The chemical problem at this site on restriction endonuclease subunit R from a Bacteroidota bacterium is to satisfy three kinds of surface at once: the backbone hydrogen-bonding groups of a strand edge, a patch of aromatic side chains, and a rim of mixed charge. The binder is a 65-residue minibinder. All structures here are computed, so every effect on binding is a prediction, not a measurement.

Target sequence: MKSLQIQFRNYDFRFRKEKEEEKIFDIIRKKFVALTPEEFVRQNILHHLVFDKHYPKGLISIETGLKVFELNKRTDLIVFDKNAKPFLLIECKAPAIKVTQAVLDQVSRYNLKLKAPFIVVSNGNETLICKINFETEEYIFLQELPAIDGK

Starting binder sequence: MTDEEKFKKANEKYPGISASYLFASFLLKKIPDGEEITISFSYPEGKVKDLTEEEKKEFLKILNE

The predicted pose of the binder on its target:
């Protein structure tokens, strides 16, 4: 496995305290959500996708309890292509969680039904980016996020 | 020293996503309920690592000076 480290830029994050709960603004869901280490990783990745890689916000979906192909107990970050097909599945982990082969295999099993050609696993410090060959069941590890227009 | 100045001092030693999260949480504990803050974080090139428990303690110690 060959990981990379995403260079996060200086993004503006909005935080709020609500009924003693710490919250962070989600730029995709357009609401404040619970601030956790994993959520902060997700928000950094979202800002990177939108502001650095120029992914259109309208193609990014964040699903909590999503029931698409048994993804119902996760907060999933899914990017769609311009044909409304899954393009990229991103699994975000807290920084303390190691990015292992076991994590990649778990995400790949969920992806068998979603069939996104790319998957990403990241804890904010280490990131795996894989192109999936569904016929050979092989992963091709990449050193950058794919361009949304098919590159 | 202001909280921002303390963060800059701590961040020079322990940069990264975990440090930024700890600082955001530190500030949120100090503001009144219902209040909102905006924070921008700077990361050094090519070096983002998780903090050990000892490093988290030192980071928080600097913030509380």
């Amino acid at each position: 496995m060959k990981s990379l480290q995403i260079q996060f830029r200086n993004y503006d994050f909005r935080f709020r305290k609500e009924k003693e709960e710490e919250k962070i603004f989600d730029i995709i869901r357009k609401k404040f959500v619970a601030l956790t280490p994993e959520e902060f990783v997700r928000q950094n990745i979202l800002h990177h996708l939108v502001f650095d890689k120029h992914y259109p916000k309208g193609l990014i979906s964040i699903e909590t309890g999503l029931k698409v192909f048994e993804l119902n107990k996760r907060t999933d970050l899914i990017v769609f292509d311009k044909n409304a097909k899954p393009f990229l599945l991103i699994e975000c982990k807290a920084p303390a969680i190691k990015v292992t082969q076991a994590v990649l295999d778990q995400v790949s099993r969920y992806n068998l039904k979603l069939k996104a050609p790319f998957i990403v696993v990241s804890n904010g410090n280490e990131t795996l980016i894989c192109k999936i060959n569904f016929e050979t069941e092989e992963y091709i590890f990449l050193q950058e996020l794919p361009a949304i227009d098919g590159k | 020293m202001t909280d921002e100045e303390k963060f800059k001092k701590a961040n020079e030693k322990y940069p990264g996503i975990s440090a930024s999260y700890l600082f955001a949480s530190f500030l949120l504990k100090k503001i009144p309920d219902g209040e909102e803050i905006t924070i921008s974080f700077s990361y050094p090139e090519g070096k983002v690592k998780d903090l050990t428990e000892e490093e988290k303690k030192e980071f928080l110690k600097i913030l509380n000076e």

The starting design, which is the initial running best, pairs its first strand with target Phe13, Phe15 and Lys17. Its second helix lies against target Phe15 and Phe40, and a following loop reaches target Gln5, Gln7 and Pro95. Each round makes one change to the running best binder.

Should the binder carry Asp33→Ser, its predicted affinity holds about steady. Asp33, in the loop before the strand, hydrogen-bonds to the backbone of target Lys19 and Glu20 but sits near the like charge of Glu20. Serine keeps only the Lys19 bond, so lost bonding and relieved repulsion may cancel. Asp33 stays.

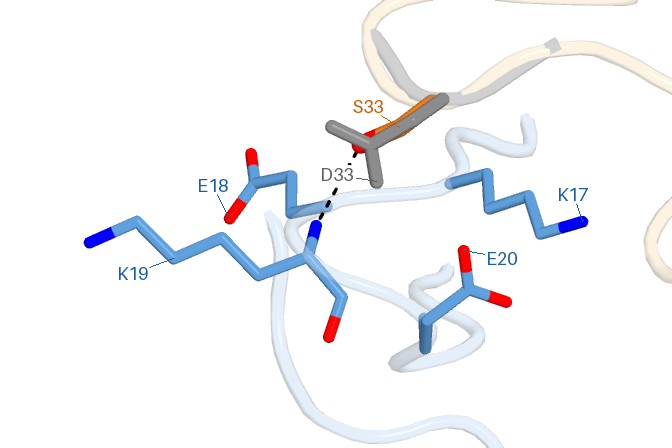
Asp33→Ser near target Lys19 and Glu20, with the old side chain gray, the new one orange and target residues blue. Each close-up shows one of several predicted models, with close polar atoms joined by dashes; the text counts only contacts that most of the models share.

With Leu28→Tyr, the binder is predicted to bind far more loosely. Leu28, in the second helix, rests against target Phe15, Arg16 and Glu22, and its backbone bonds to Lys17. Tyrosine reaches target Leu35 and the Lys23 backbone, but binder Lys29 loses its backbone bond to Lys17 and its salt bridge to Glu22. The ring probably crowds this junction and is not retained.

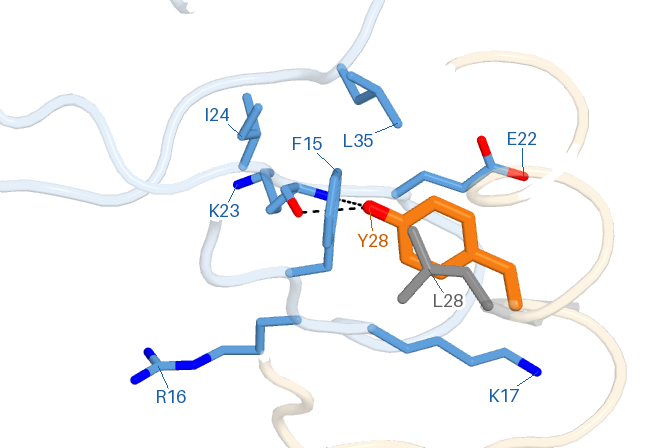
Leu28→Tyr among target Phe15, Lys17, Glu22, Lys23 and Leu35.

The Leu28→Val change is modeled as roughly neutral for binding. Valine still touches target Phe15 and Glu22 but gives up its own backbone bond to Lys17. Binder Lys29 loses its salt bridge yet keeps its backbone bond. A compact aliphatic group appears sufficient, though leucine stays.

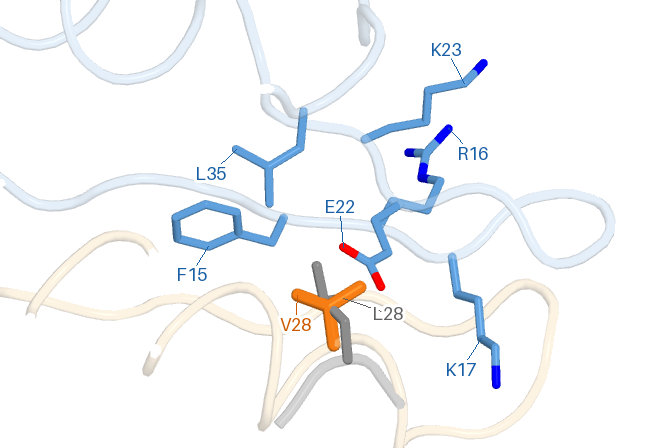
Leu28→Val beside target Phe15, Lys17 and Glu22.

Relative to the running best, Ile17→Ser makes a poorer predicted binder. Ile17, in the second helix, nestles against target Phe8, Phe40, Asn44 and Gly124. Serine replaces this with a hydrogen bond to target Asn125, likely poor compensation for uncovering aromatic surface. Isoleucine is kept.

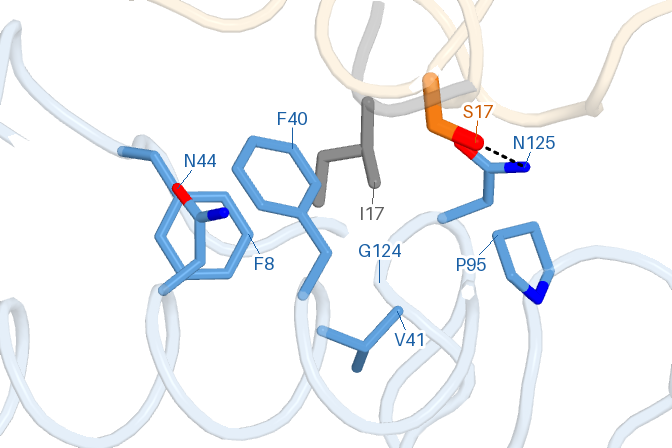
Ile17→Ser near target Phe8, Phe40, Asn44 and Asn125.

Should the binder carry Gly34→Ser, its computed affinity is little changed. Either residue opens the strand with a backbone bond to target Lys17, an interaction that needs no side chain. Glycine remains.

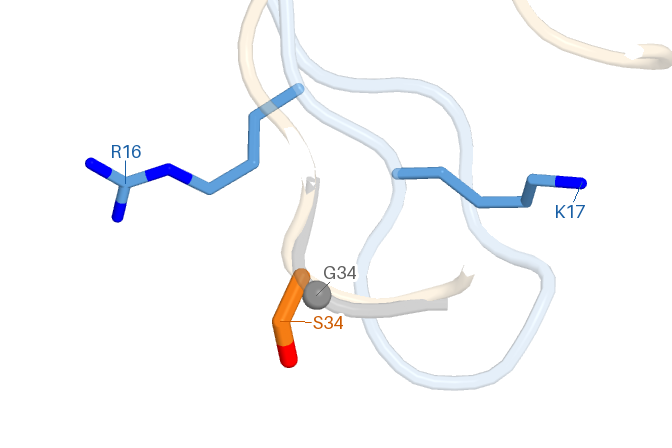
Gly34→Ser beside target Arg16 and Lys17.

With Leu28→Trp, the model predicts looser binding. The indole leaves target Phe15 and lies along Lys17 and the acidic stretch from Glu20 to Glu22. As with tyrosine, binder Lys29 loses both its polar links, again suggesting too much bulk. The change is dropped.

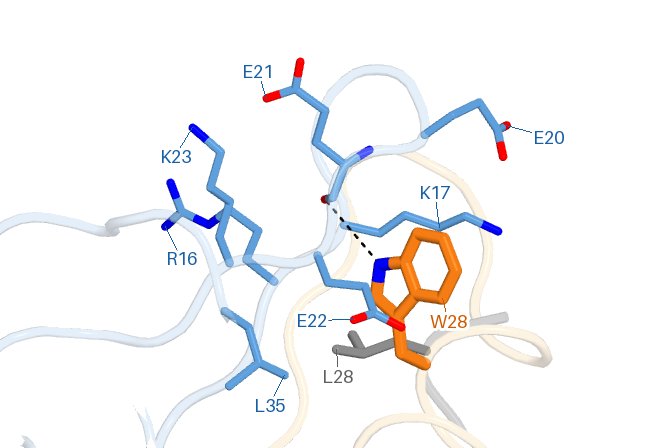
Leu28→Trp near target Lys17, Glu20, Glu21 and Glu22.

The Leu28→Arg change is predicted to hurt binding severely and is discarded. Arginine touches target Phe15 and forms its own salt bridge with Glu22, displacing that of binder Lys29. Binder residues 28, 29 and 35 all lose backbone bonds to target Lys17. All three larger replacements break the Lys29 backbone bond that valine preserves, which points to size as the likely constraint.

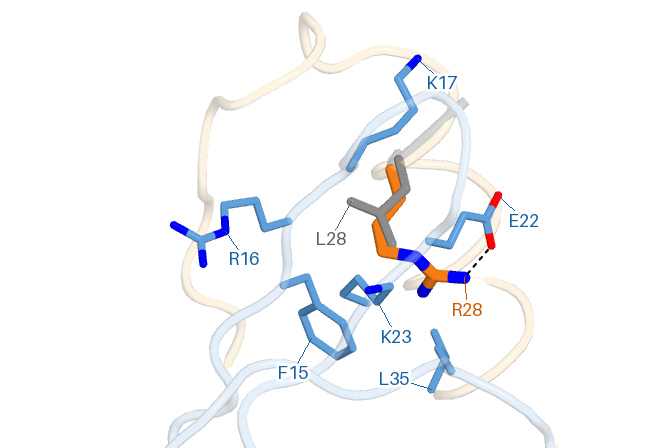
Leu28→Arg among target Phe15, Lys17, Glu22 and Leu35.

Relative to the running best, Asp50→Thr gives a weaker binder in the model. Asp50, in the long loop, simply leans on target Pro95. Threonine adds contact with target Ala96 and hydrogen bonds to Asn125 and the Pro95 backbone, so the contacts do not explain the decline. Aspartate stays.

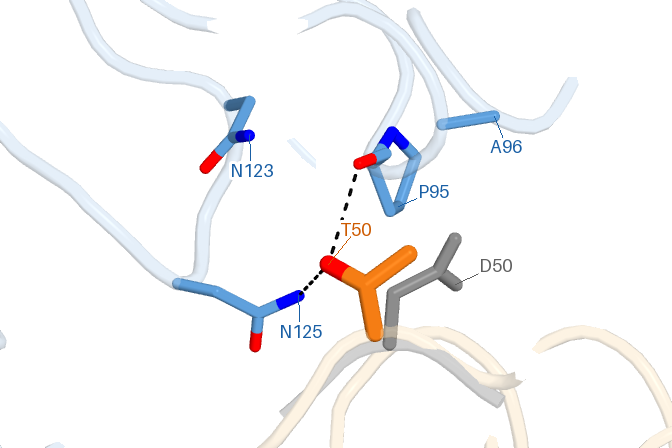
Asp50→Thr beside target Pro95, Ala96 and Asn125.

Should the binder carry Ile37→Ser, its predicted affinity rises. Both residues pair with target Phe15 through the strand backbone, and the only gain is that neighboring binder Glu36 settles against target Arg16. A smaller side chain may let the strand seat more closely. This design becomes the running best.

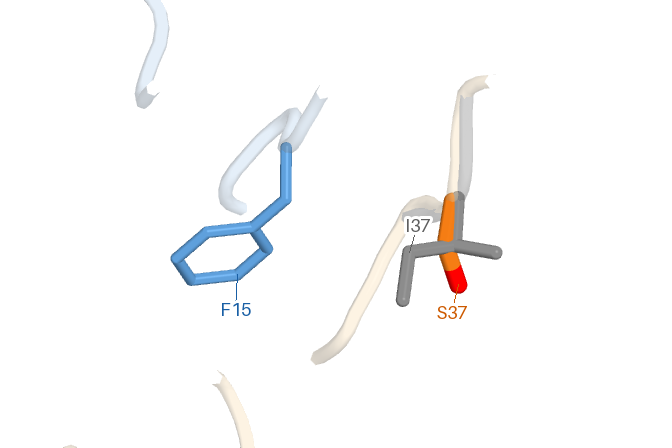
Ile37→Ser beside target Phe15.

With Glu35→Gln, binding is expected to loosen. This strand position keeps its backbone bond to target Lys17, while distant binder Lys47 loses one to target Gln5. The missing negative charge may matter near a basic target strand, but no direct contact shows this. Glutamate is retained.

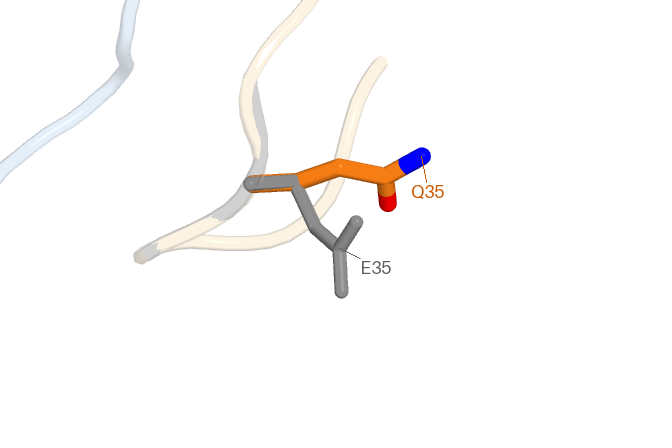
Glu35→Gln, with no target residue close enough to be drawn.

The Pro44→Phe change greatly hurts computed binding. Pro44, in the loop after the strand, makes a backbone bond to target Gln7, whereas phenylalanine finds no lasting contact. Binder Lys47 also releases target Gln5, and the Lys29 salt bridge is lost. Proline plausibly holds the loop in shape, and it stays.

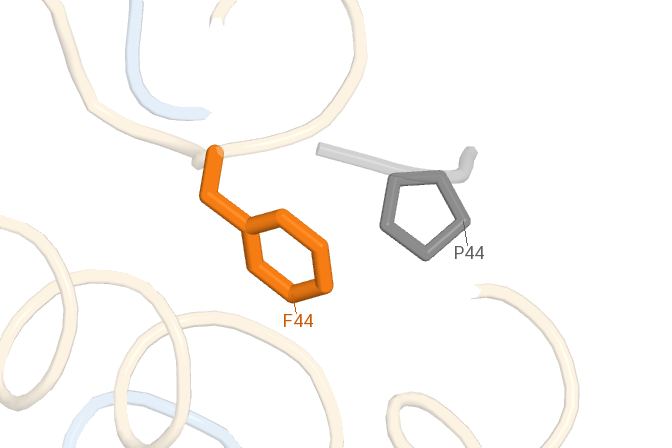
Pro44→Phe, with the old binder laid onto the new pose and no target residue close enough to be drawn.

Relative to the running best, Glu35→Tyr makes a much poorer predicted binder. The pose shifts, the backbone bond to target Lys17 disappears, and binder Glu36 no longer lies against target Arg16 and Phe32. Like glutamine, tyrosine removes the charge, and its bulk may further upset the strand. It is set aside.

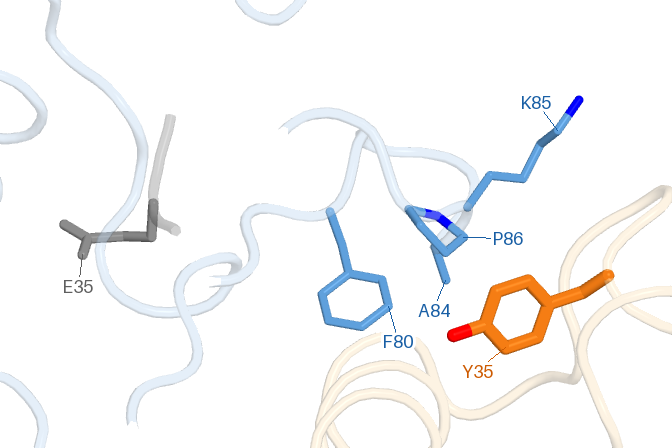
Glu35→Tyr, with the old binder laid onto the new pose, near target Phe80, Ala84, Lys85 and Pro86.

Should the binder carry Phe41→Leu, its modeled affinity falls. Phe41, just beyond the strand, sits among target Phe13, Phe15 and Phe40. Leucine gains a backbone bond to target Tyr11 but no longer reaches Phe15, suggesting that the full ring fills this aromatic cluster better. Phenylalanine is kept.

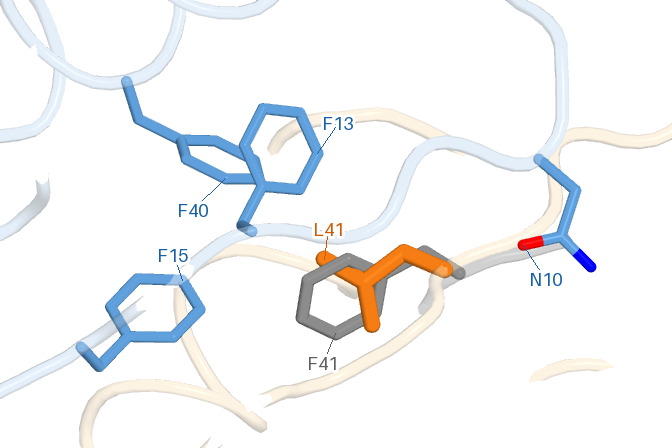
Phe41→Leu among target Phe13, Phe15 and Phe40.

With Asp50→Ser, the binder is predicted to bind much more loosely. Serine only grazes target Pro95 and its surroundings, and binder Lys47 loses its bond to target Gln5. Since threonine also fares poorly despite added contacts, the carboxylate may contribute something the contacts do not reveal. Asp50 again stays.

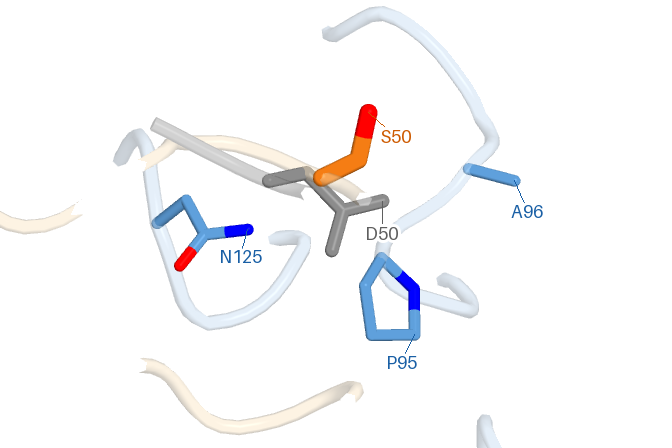
Asp50→Ser near target Pro95, Ala96 and Asn125.

The Ile31→Ala change is predicted to help binding. In the loop between helix and strand, alanine keeps the backbone bond to target Lys17 but gives up isoleucine's side-chain contact with it. Binder Leu28 now touches Lys17, and binder Asp33 leaves target Glu20, losing both a hydrogen bond and a repulsion. Reduced bulk may let this corner settle. The design is carried forward as the running best.

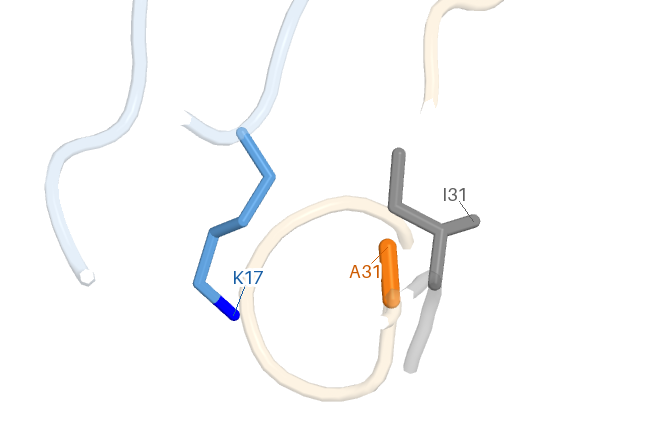
Ile31→Ala beside target Lys17.

Relative to the running best, Ser20→Phe yields a roughly equivalent predicted binder. Both side chains contact target Phe40 from the second helix, and the ring finds no additional partner. Serine remains.

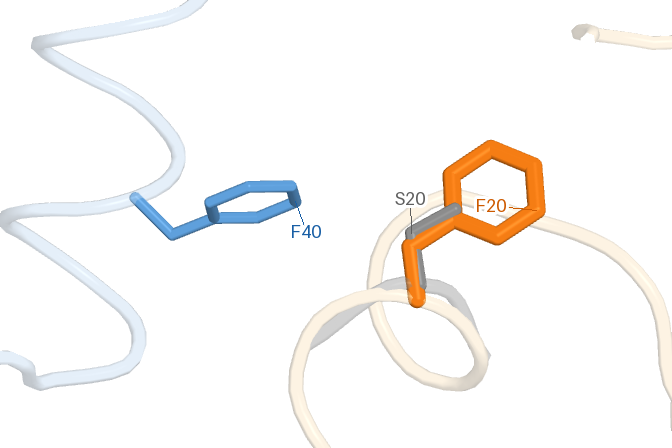
Ser20→Phe beside target Phe40.

Should the binder carry Gly46→Ala, its expected affinity drops. Gly46 makes a backbone bond from the long loop to target Gln7, while alanine loses it and merely brushes target Gln5. The loop may need a backbone conformation that glycine adopts more readily, and glycine is retained.

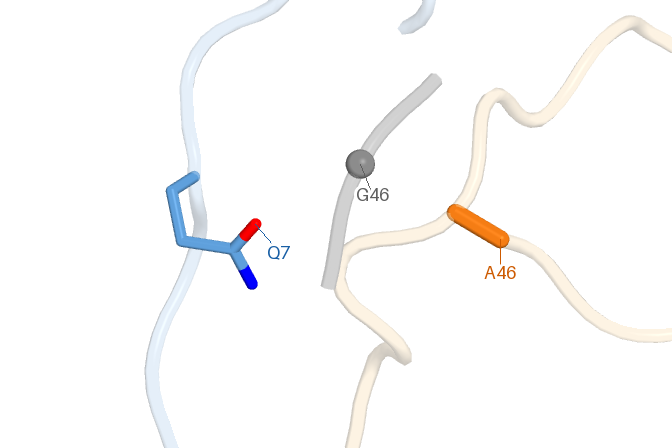
Gly46→Ala near target Gln7.

With Ser42→Thr, predicted binding is much like that of the running best. Either loop residue makes only glancing contact with target Asn10. Binder Gly46 loses its bond to target Gln7 at no evident cost, so that bond alone probably does not account for the alanine result. The change is not adopted.

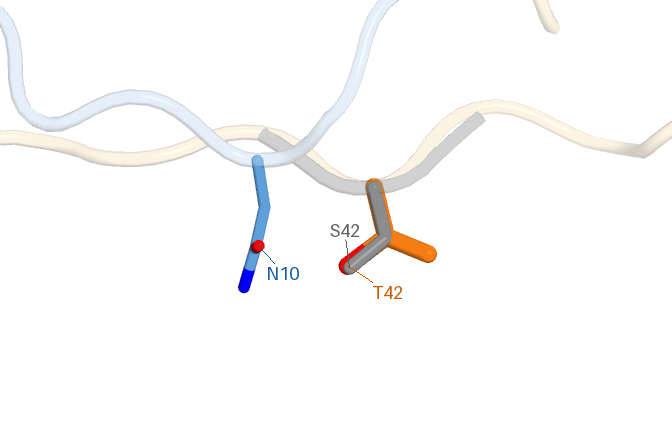
Ser42→Thr near target Asn10.

The best design overall carries Ile37→Ser and Ile31→Ala. It is predicted to bind better than the starting design, with a confidently modeled interface.

Final binder sequence: MTDEEKFKKANEKYPGISASYLFASFLLKKAPDGEESTISFSYPEGKVKDLTEEEKKEFLKILNE

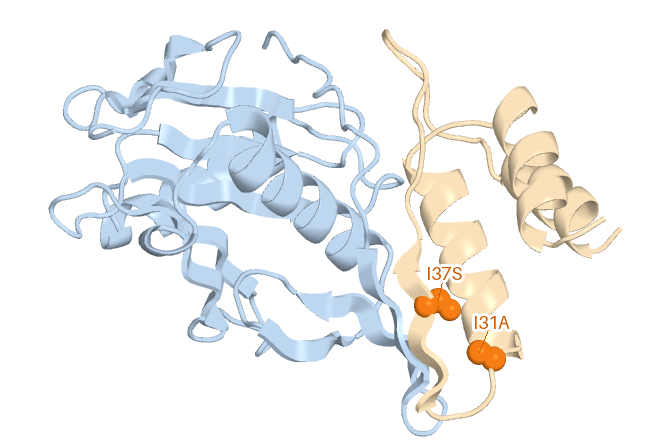
The final complex, with the target pale blue, the binder pale orange and the side chains that differ from the start as orange spheres.

The predictions favor a binder that preserves backbone pairing with target Phe13, Phe15 and Lys17 and covers the aromatic patch around Phe40. On the binder, this means a hydrophobic residue such as isoleucine at 17, phenylalanine at 41, and leucine or valine at 28. Small side chains are favored at 31 and 37, where the backbone does the bonding. Glu35 and Asp50 are best left acidic, although the reason is uncertain, and Pro44 and Gly46 are preferred in the loop. Positions 20, 33, 34 and 42 tolerate the substitutions tried. The predictions disfavor bulky residues at 28, 35 and 44, and new side-chain hydrogen bonds or salt bridges gained at the expense of hydrophobic packing or backbone pairing.